# Redesigning a nanobody against Cas2

The binder covers a largely helical surface of CRISPR-associated protein Cas2 from unclassified Gammaproteobacteria, where a nonpolar patch is bordered by polar side chains. All structures here are modeled, so every effect on binding is a prediction rather than a measurement.

Target sequence: MKYAVVINLDYSSHPQALLGRLWQDIKHGMEEAGFARDGRCFTIQLPREQACALARSVMEQLAAQSEYHAHHIHSYLKDFYGYDVSATTNLLVAPLDGIVVRQERED

Starting nanobody: QVQLQESGGGLVQPGGSLTLSCAASGYISRFRIMGWFRQAPGKENEGVAAIFAALDLITYADSVKGRFTISRDNAKDTVYLRMNSLKPEDTAIYYCASFNVREAYSGDIKYWGQGTQVTVSS

Co-folded model of the target and the binder:
């Protein structure tokens, strides 16, 4: 199961230097937690509840840093939402039998 | 870089118990999954148990549920596997590993211990 989390910062309302630093920290934290990044979209092979909890945990850890307080970090966000990508269609691939999603997670 | 060291393996009779330990040489992020894997002679490596602190999630292989217990002491950066009711089919080299979800999915787990032998024999 694959889930996506989109994070957009509110560049219209806040200093560019601070948002630049925040964005770098968000990228690093999300990638450290195991998300793959494509621009503002972070994907992970987890169900919705677990993916959302993990993304929130990354933001909570960032908010604990002295430069970012919990209430301040959310004020910098334009978007912080998720969606289920498990039913997406790859339009670069012709309709074919036997499309298989590989899962190698070990528990 | 973090190093993992297993201990606690040995020879035990069927029905016996052992506790394995995995000590990390440095900080292990709560975003890393800590897991136990085992490899019996001539068999593929298989996951046994895992603990994911960031999600408060613990998982077990079906073959060990109810017999094995994983736990993590975050203050000591140590993970334990308590093994009860051991069977001959539990005989294997047991490895500790540290990974995130993407590493598990890709099969590219990079942080492994050296292994500790568990032998269940009469």

Nanobody residues are numbered sequentially along the chain. At the start, Phe31 in CDR1 lies against the target's Ala33, Leu54, Ser57, Val58 and Gln61. CDR2 meets the same helix around target Leu54, while CDR3 reaches target Glu32, Gly34 and the stretch from Ile44 to Leu46. Each round mutates the incumbent, the best nanobody so far, and is judged against it.

## Round 1: asparagine 100 to tyrosine, tyrosine 105 to histidine

These CDR3 mutations bring a large predicted loss. In the incumbent, Asn100 hydrogen-bonds to the backbone of target Glu32 and touches target Gly34, while Tyr105 rests on target Gln45. A bulky ring may not fit where asparagine sits, but the variant has no reliable modeled pose, and either mutation could be responsible.

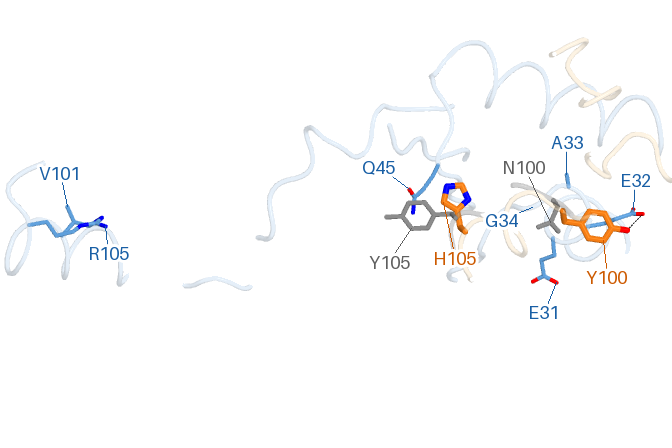
Asparagine 100 to tyrosine and tyrosine 105 to histidine near target Glu32, Gly34 and Gln45, with old side chains gray, new ones orange and target residues blue. Throughout, dashed lines are the polar contacts of just the one model drawn; the text follows the consensus of the predictions, so the two can differ.

## Round 2: leucine 57 to isoleucine, isoleucine 58 to leucine

Swapping these CDR2 isomers leaves predicted binding essentially unchanged. Ile57 sits more firmly against target Gln50, which leucine only grazes, and position 58 has no lasting contact either way. The incumbent stays.

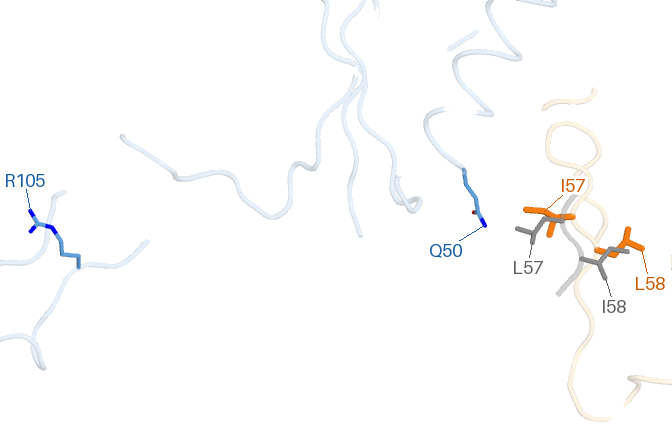
Leucine 57 to isoleucine and isoleucine 58 to leucine, with target Gln50 and Arg105.

## Round 3: tyrosine 105 to phenylalanine

This mutation is predicted to be neutral and is not kept. Both rings lie against target Gln45, suggesting that the tyrosine hydroxyl contributes little.

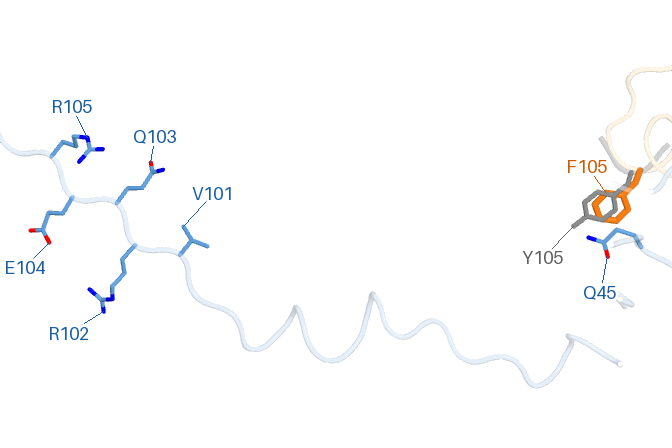
Tyrosine 105 to phenylalanine beside target Gln45 and the target segment from Val101 to Arg105.

## Round 4: tyrosine 105 to leucine, glycine 107 to asparagine

Again, no real change in affinity is expected, and the incumbent remains. Leu105 preserves the contact with target Gln45, so an aromatic ring seems unnecessary there. Neither glycine nor asparagine at 107 engages the target consistently.

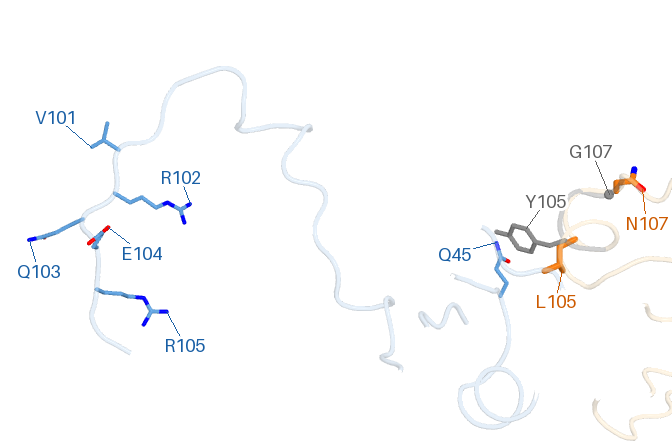
Tyrosine 105 to leucine and glycine 107 to asparagine, with target Gln45 and target Val101 to Arg105.

## Round 5: serine 29 to aspartate, leucine 57 to phenylalanine

The variant is predicted to bind worse. In CDR1, Ser29 only brushes target Glu32, whereas Asp29 hydrogen-bonds to target Gln61, and its neighbors gain contacts too. However, Phe57 finds no stable partner, Arg30 loses its hydrogen bond to target Ser57, and Leu55 leaves target Ala53 and Leu54. The new contacts may not compensate for that lost nonpolar packing.

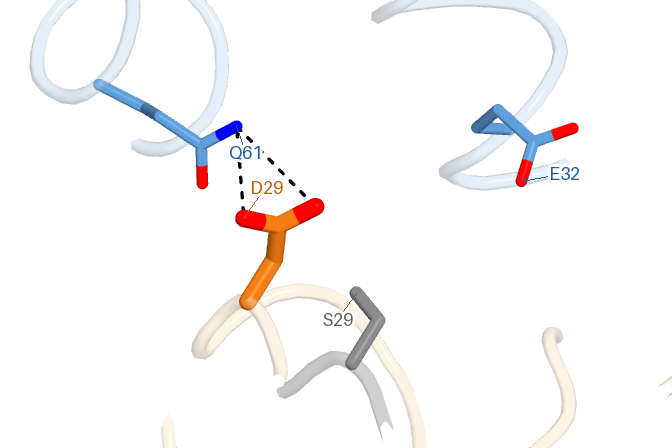
Serine 29 to aspartate, with target Glu32 and Gln61.

## Round 6: serine 106 to threonine

Predicted affinity holds steady, and the mutation is set aside. Neither residue makes a persistent target contact from this CDR3 position, so the added methyl group apparently has little to act on.

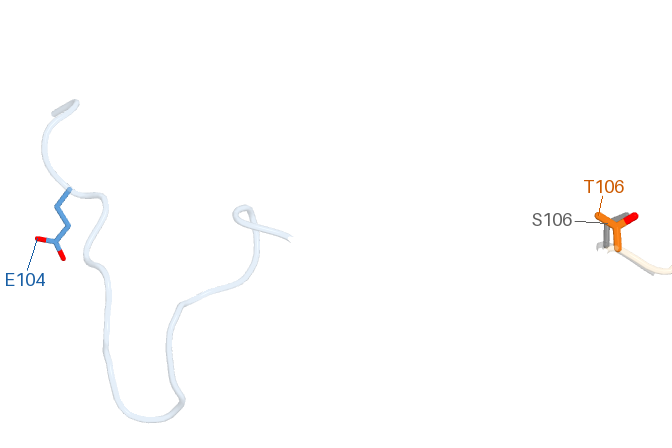
Serine 106 to threonine, with target Glu104.

## Round 7: arginine 30 to lysine

This CDR1 mutation gives a predicted gain and becomes the incumbent. Lysine retains the positive charge and the hydrogen bond to target Ser57, while neighboring Phe31 adds a contact with target Glu32. The smaller charged tip may let the loop settle more closely, though the contacts change little.

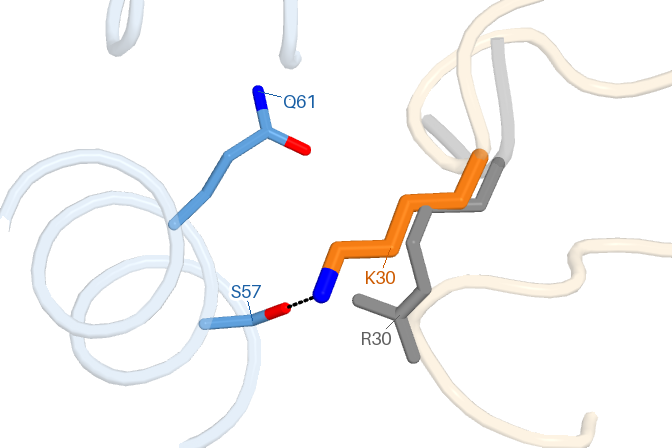
Arginine 30 to lysine, with target Ser57 and Gln61.

## Round 8: lysine 30 to histidine, valine 101 to threonine

Together these mutations are expected to reduce affinity sharply, and the modeled pose becomes uncertain. Histidine may be too short to reproduce the lysine's bond to target Ser57. Threonine puts a hydroxyl where the CDR3 valine meets the target's nonpolar Ile44 and Leu46. Either could be costly.

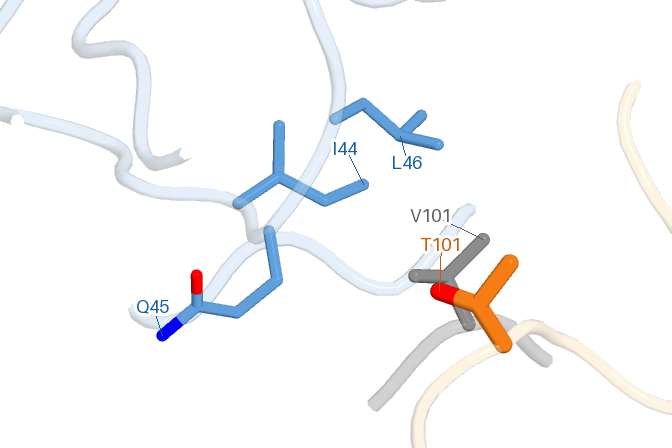
Valine 101 to threonine, with target Ile44, Gln45 and Leu46.

## Round 9: phenylalanine 52 to lysine, tyrosine 105 to glutamate

A large predicted loss follows, with no dependable pose. Phe52 in CDR2 covers target Leu54, and Tyr105 leans on target Gln45. Both become charged, and shielding a charge from water against a leucine is generally unfavorable, although the two effects cannot be separated here.

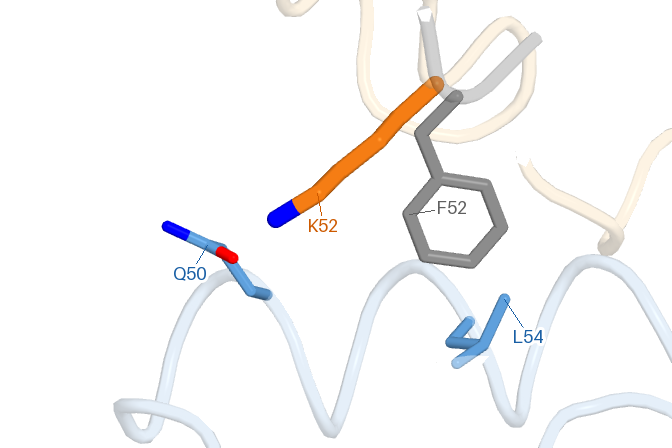
Phenylalanine 52 to lysine, with target Gln50 and Leu54.

## Round 10: lysine 30 to threonine

Threonine is predicted to bind worse, so lysine stays. The side chain's hydrogen bond moves from target Ser57 to Gln61, one helical turn away. A hydrogen bond alone is evidently not enough, and lysine's length or charge may matter.

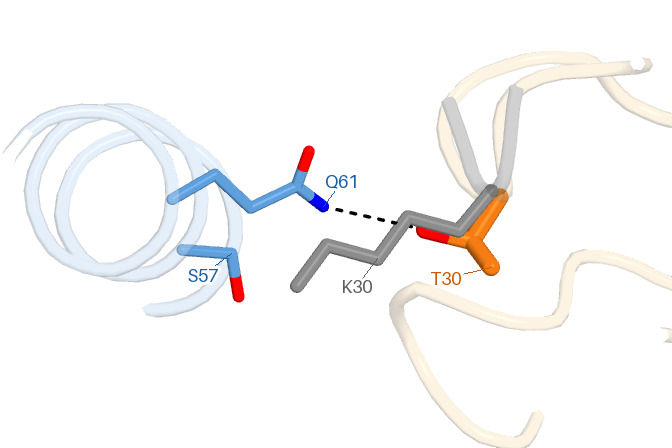
Lysine 30 to threonine, with target Ser57 and Gln61.

## Round 11: serine 29 to asparagine, leucine 55 to threonine

This pair is predicted to bind far worse and yields no trustworthy pose. Ser29 scarcely meets target Glu32, but Leu55 in CDR2 spans target Gln50, Ala53 and Leu54. A shorter, polar threonine would cover that patch poorly, making it the likelier, though unproven, cause.

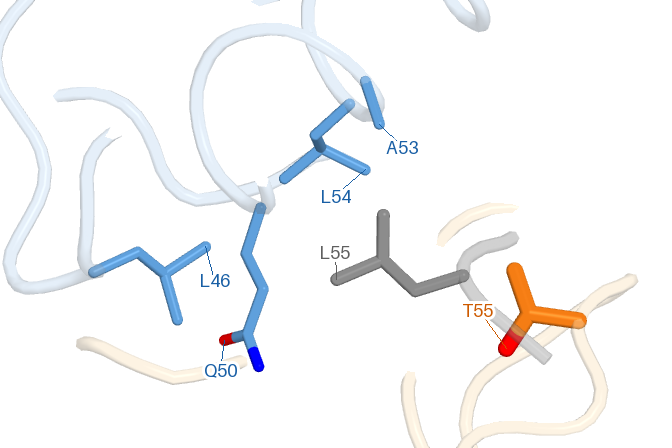
Leucine 55 to threonine, with the variant laid onto the earlier design's pose near target Leu46, Gln50, Ala53 and Leu54.

## Round 12: alanine 54 to glycine

Removing this single methyl group causes a large predicted loss and leaves the pose unresolved. The binder's Ala54 only skims target Leu54 and Ser57, so direct contacts do not explain the result. Glycine's flexibility may unsettle the CDR2 loop that positions Phe52 and Leu55.

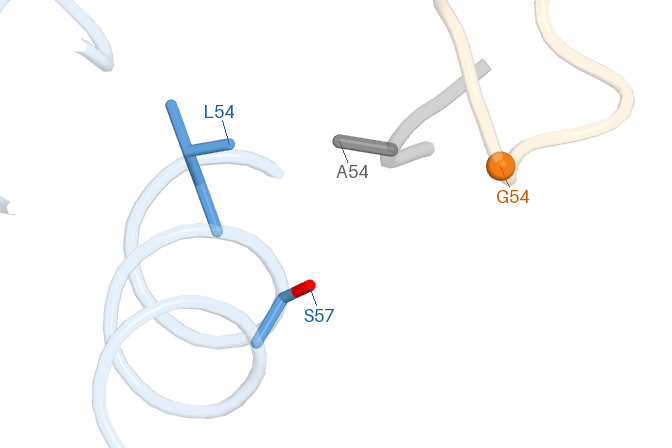
Alanine 54 to glycine, with the variant laid onto the earlier design's pose near target Leu54 and Ser57.

## Round 13: phenylalanine 31 to valine, tyrosine 105 to methionine

The combination is expected to enhance affinity, and both mutations enter the incumbent. Val31 keeps target Ala33, Leu54, Ser57 and Val58 but releases Glu32 and Gln61. The binder's Tyr27 and Ser29 now hydrogen-bond to that glutamine, and its Arg32 forms a salt bridge with that glutamate. Meanwhile, Lys30 loses its bond to target Ser57, and Val101 leaves target Ile44.

The smaller valine may make room for its neighbors to reach the polar rim. Met105 still touches target Gln45, however, and may share the credit.

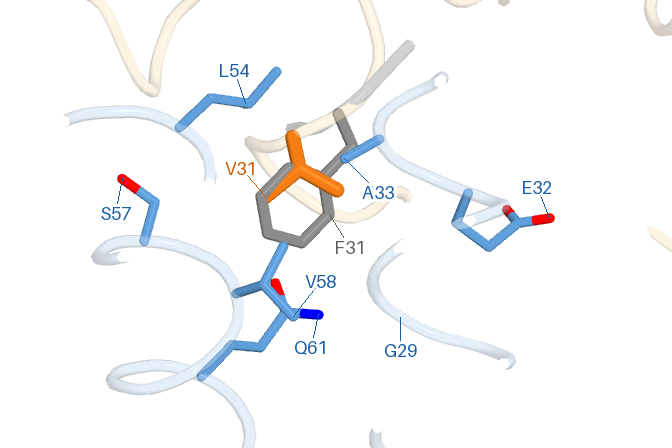
Phenylalanine 31 to valine, with target Glu32, Ala33, Leu54, Ser57, Val58 and Gln61.

## Round 14: valine 31 to phenylalanine, arginine 102 to serine

These mutations produce a predicted loss. The restored ring reclaims target Gln61, and the bonds to it from Tyr27 and Ser29 disappear, although Lys30 and Val101 recover their former contacts. This supports competition for space in CDR1. Yet Ser102 in CDR3 also gives up arginine's contact with target Ala36, keeping only Gly34, so the cause remains uncertain.

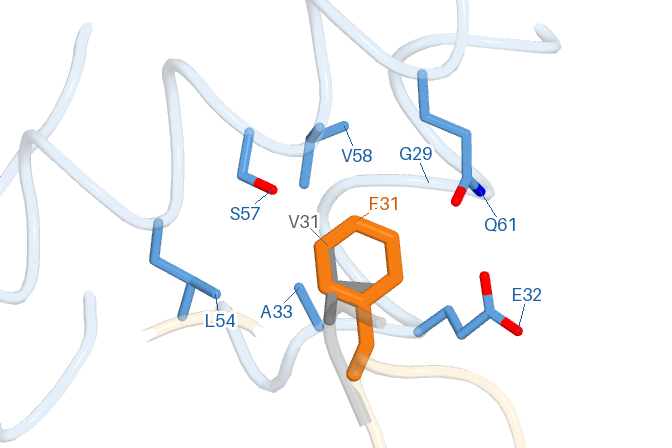
Valine 31 to phenylalanine, with target Ala33, Leu54, Ser57, Val58 and Gln61.

## Round 15: tyrosine 27 to tryptophan, phenylalanine 52 to tryptophan

The double tryptophan variant is predicted to bind better and becomes the incumbent. Trp27 trades tyrosine's hydrogen bond to target Gln61 for packing across target Gly29, Gln61, Leu62 and Gln65. Trp52 keeps target Leu54 and extends to Leu46.

Nearby, Ile28 gains target His28 and Glu32, and Lys30 settles against target Gln61. Broader coverage plausibly outweighs the loss of hydrogen bonds from Ser29 and Asn100 and of Val31's contact with target Leu54. Neither tryptophan is tested alone.

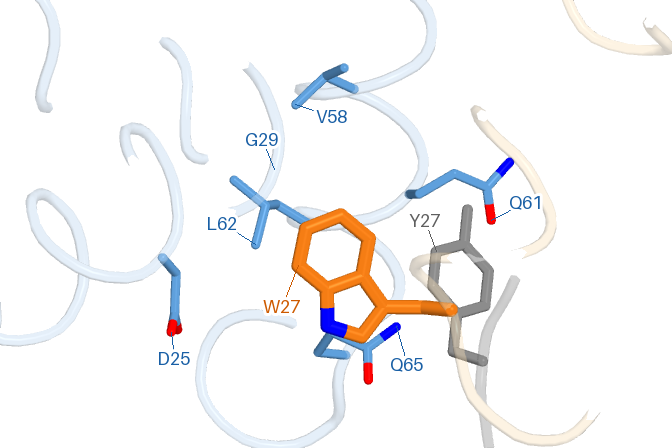
Tyrosine 27 to tryptophan, with the old binder laid onto the new pose near target Gly29, Gln61, Leu62 and Gln65.

## Round 16: valine 31 to proline, leucine 57 to phenylalanine

This pairing is expected to reduce affinity. Pro31 matches valine's contacts with target Ala33, Ser57 and Val58, while Phe57 again finds no lasting partner. CDR1 picks up contacts with target Glu32 and Gln61, but Trp27 loses target Leu62 and Gln65, and Ile28 loses target His28. Proline's rigid backbone may reshape the loop, though Phe57 could also contribute.

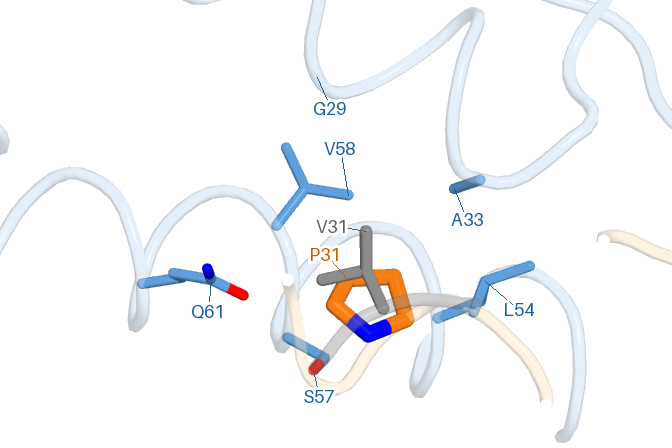
Valine 31 to proline, with target Ala33, Ser57, Val58 and Gln61.

## Round 17: valine 31 to threonine, leucine 55 to glutamine

The result is a large predicted loss. Thr31 keeps valine's contacts and adds target Leu54, but brings a hydroxyl into a mostly nonpolar patch. Gln55 hydrogen-bonds to the backbone of target Gln50 while abandoning Ala53 and Leu54. Ser29 regains its bond to target Gln61, but Ile28 and Lys30 lose their packing. Polar groups seem poor substitutes for hydrophobic cover at one or both positions.

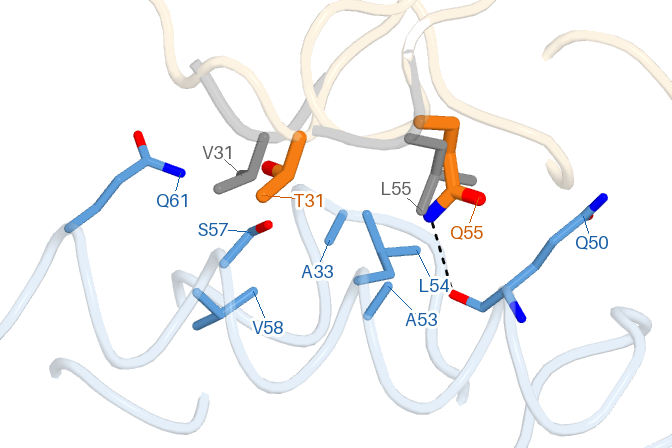
Valine 31 to threonine and leucine 55 to glutamine, with target Ala33, Gln50, Ala53, Leu54 and Val58.

## The final design and what Cas2 favors

The best design comes from round 15 and carries Trp27, Lys30, Val31, Trp52 and Met105. It is predicted to bind far better than the starting nanobody, with a confidently modeled interface.

Final nanobody: QVQLQESGGGLVQPGGSLTLSCAASGWISKVRIMGWFRQAPGKENEGVAAIWAALDLITYADSVKGRFTISRDNAKDTVYLRMNSLKPEDTAIYYCASFNVREAMSGDIKYWGQGTQVTVSS

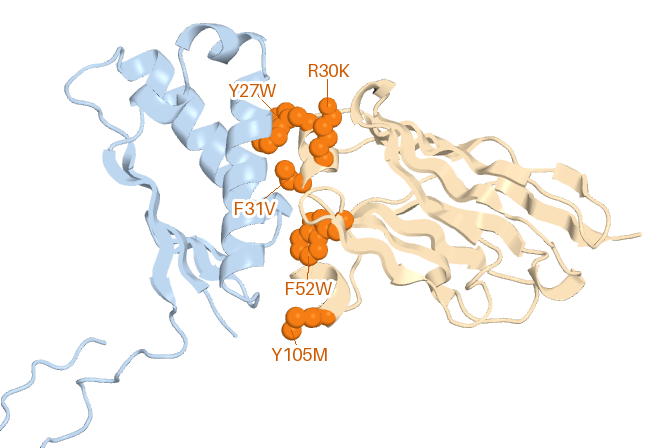
The final complex, with the target pale blue, the binder pale orange and side chains that differ from the start as orange spheres.

The predictions favor nonpolar cover across the center of this site: a compact valine at 31 over target Ala33 and Val58, leucine at 55 over target Ala53 and Leu54, and valine at 101 against target Ile44. Large aromatics suit either side, with Trp27 reaching target Leu62 and Trp52 bridging target Leu46 and Leu54. Much of this evidence comes from paired mutations.

At the rim, the models prefer lysine at 30 to arginine or threonine. Target Glu32 draws polar partners, forming salt bridges with the binder's Arg32 and Lys110 and hydrogen bonds with Tyr111 and, through its backbone, Asn100. The binder's Glu103 places a like charge nearby, an untested possible liability. Position 105 accepts several hydrophobic side chains.

The clearest predicted changes to avoid are glycine at 54 and threonine at 30, each unfavorable alone. Polar or charged replacements at 31, 52, 55 and 101, tyrosine at 100 and phenylalanine at 57 appear only in pairs predicted to bind worse. Overall, the predictions favor keeping hydrophobic packing intact over trading it for another hydrogen bond.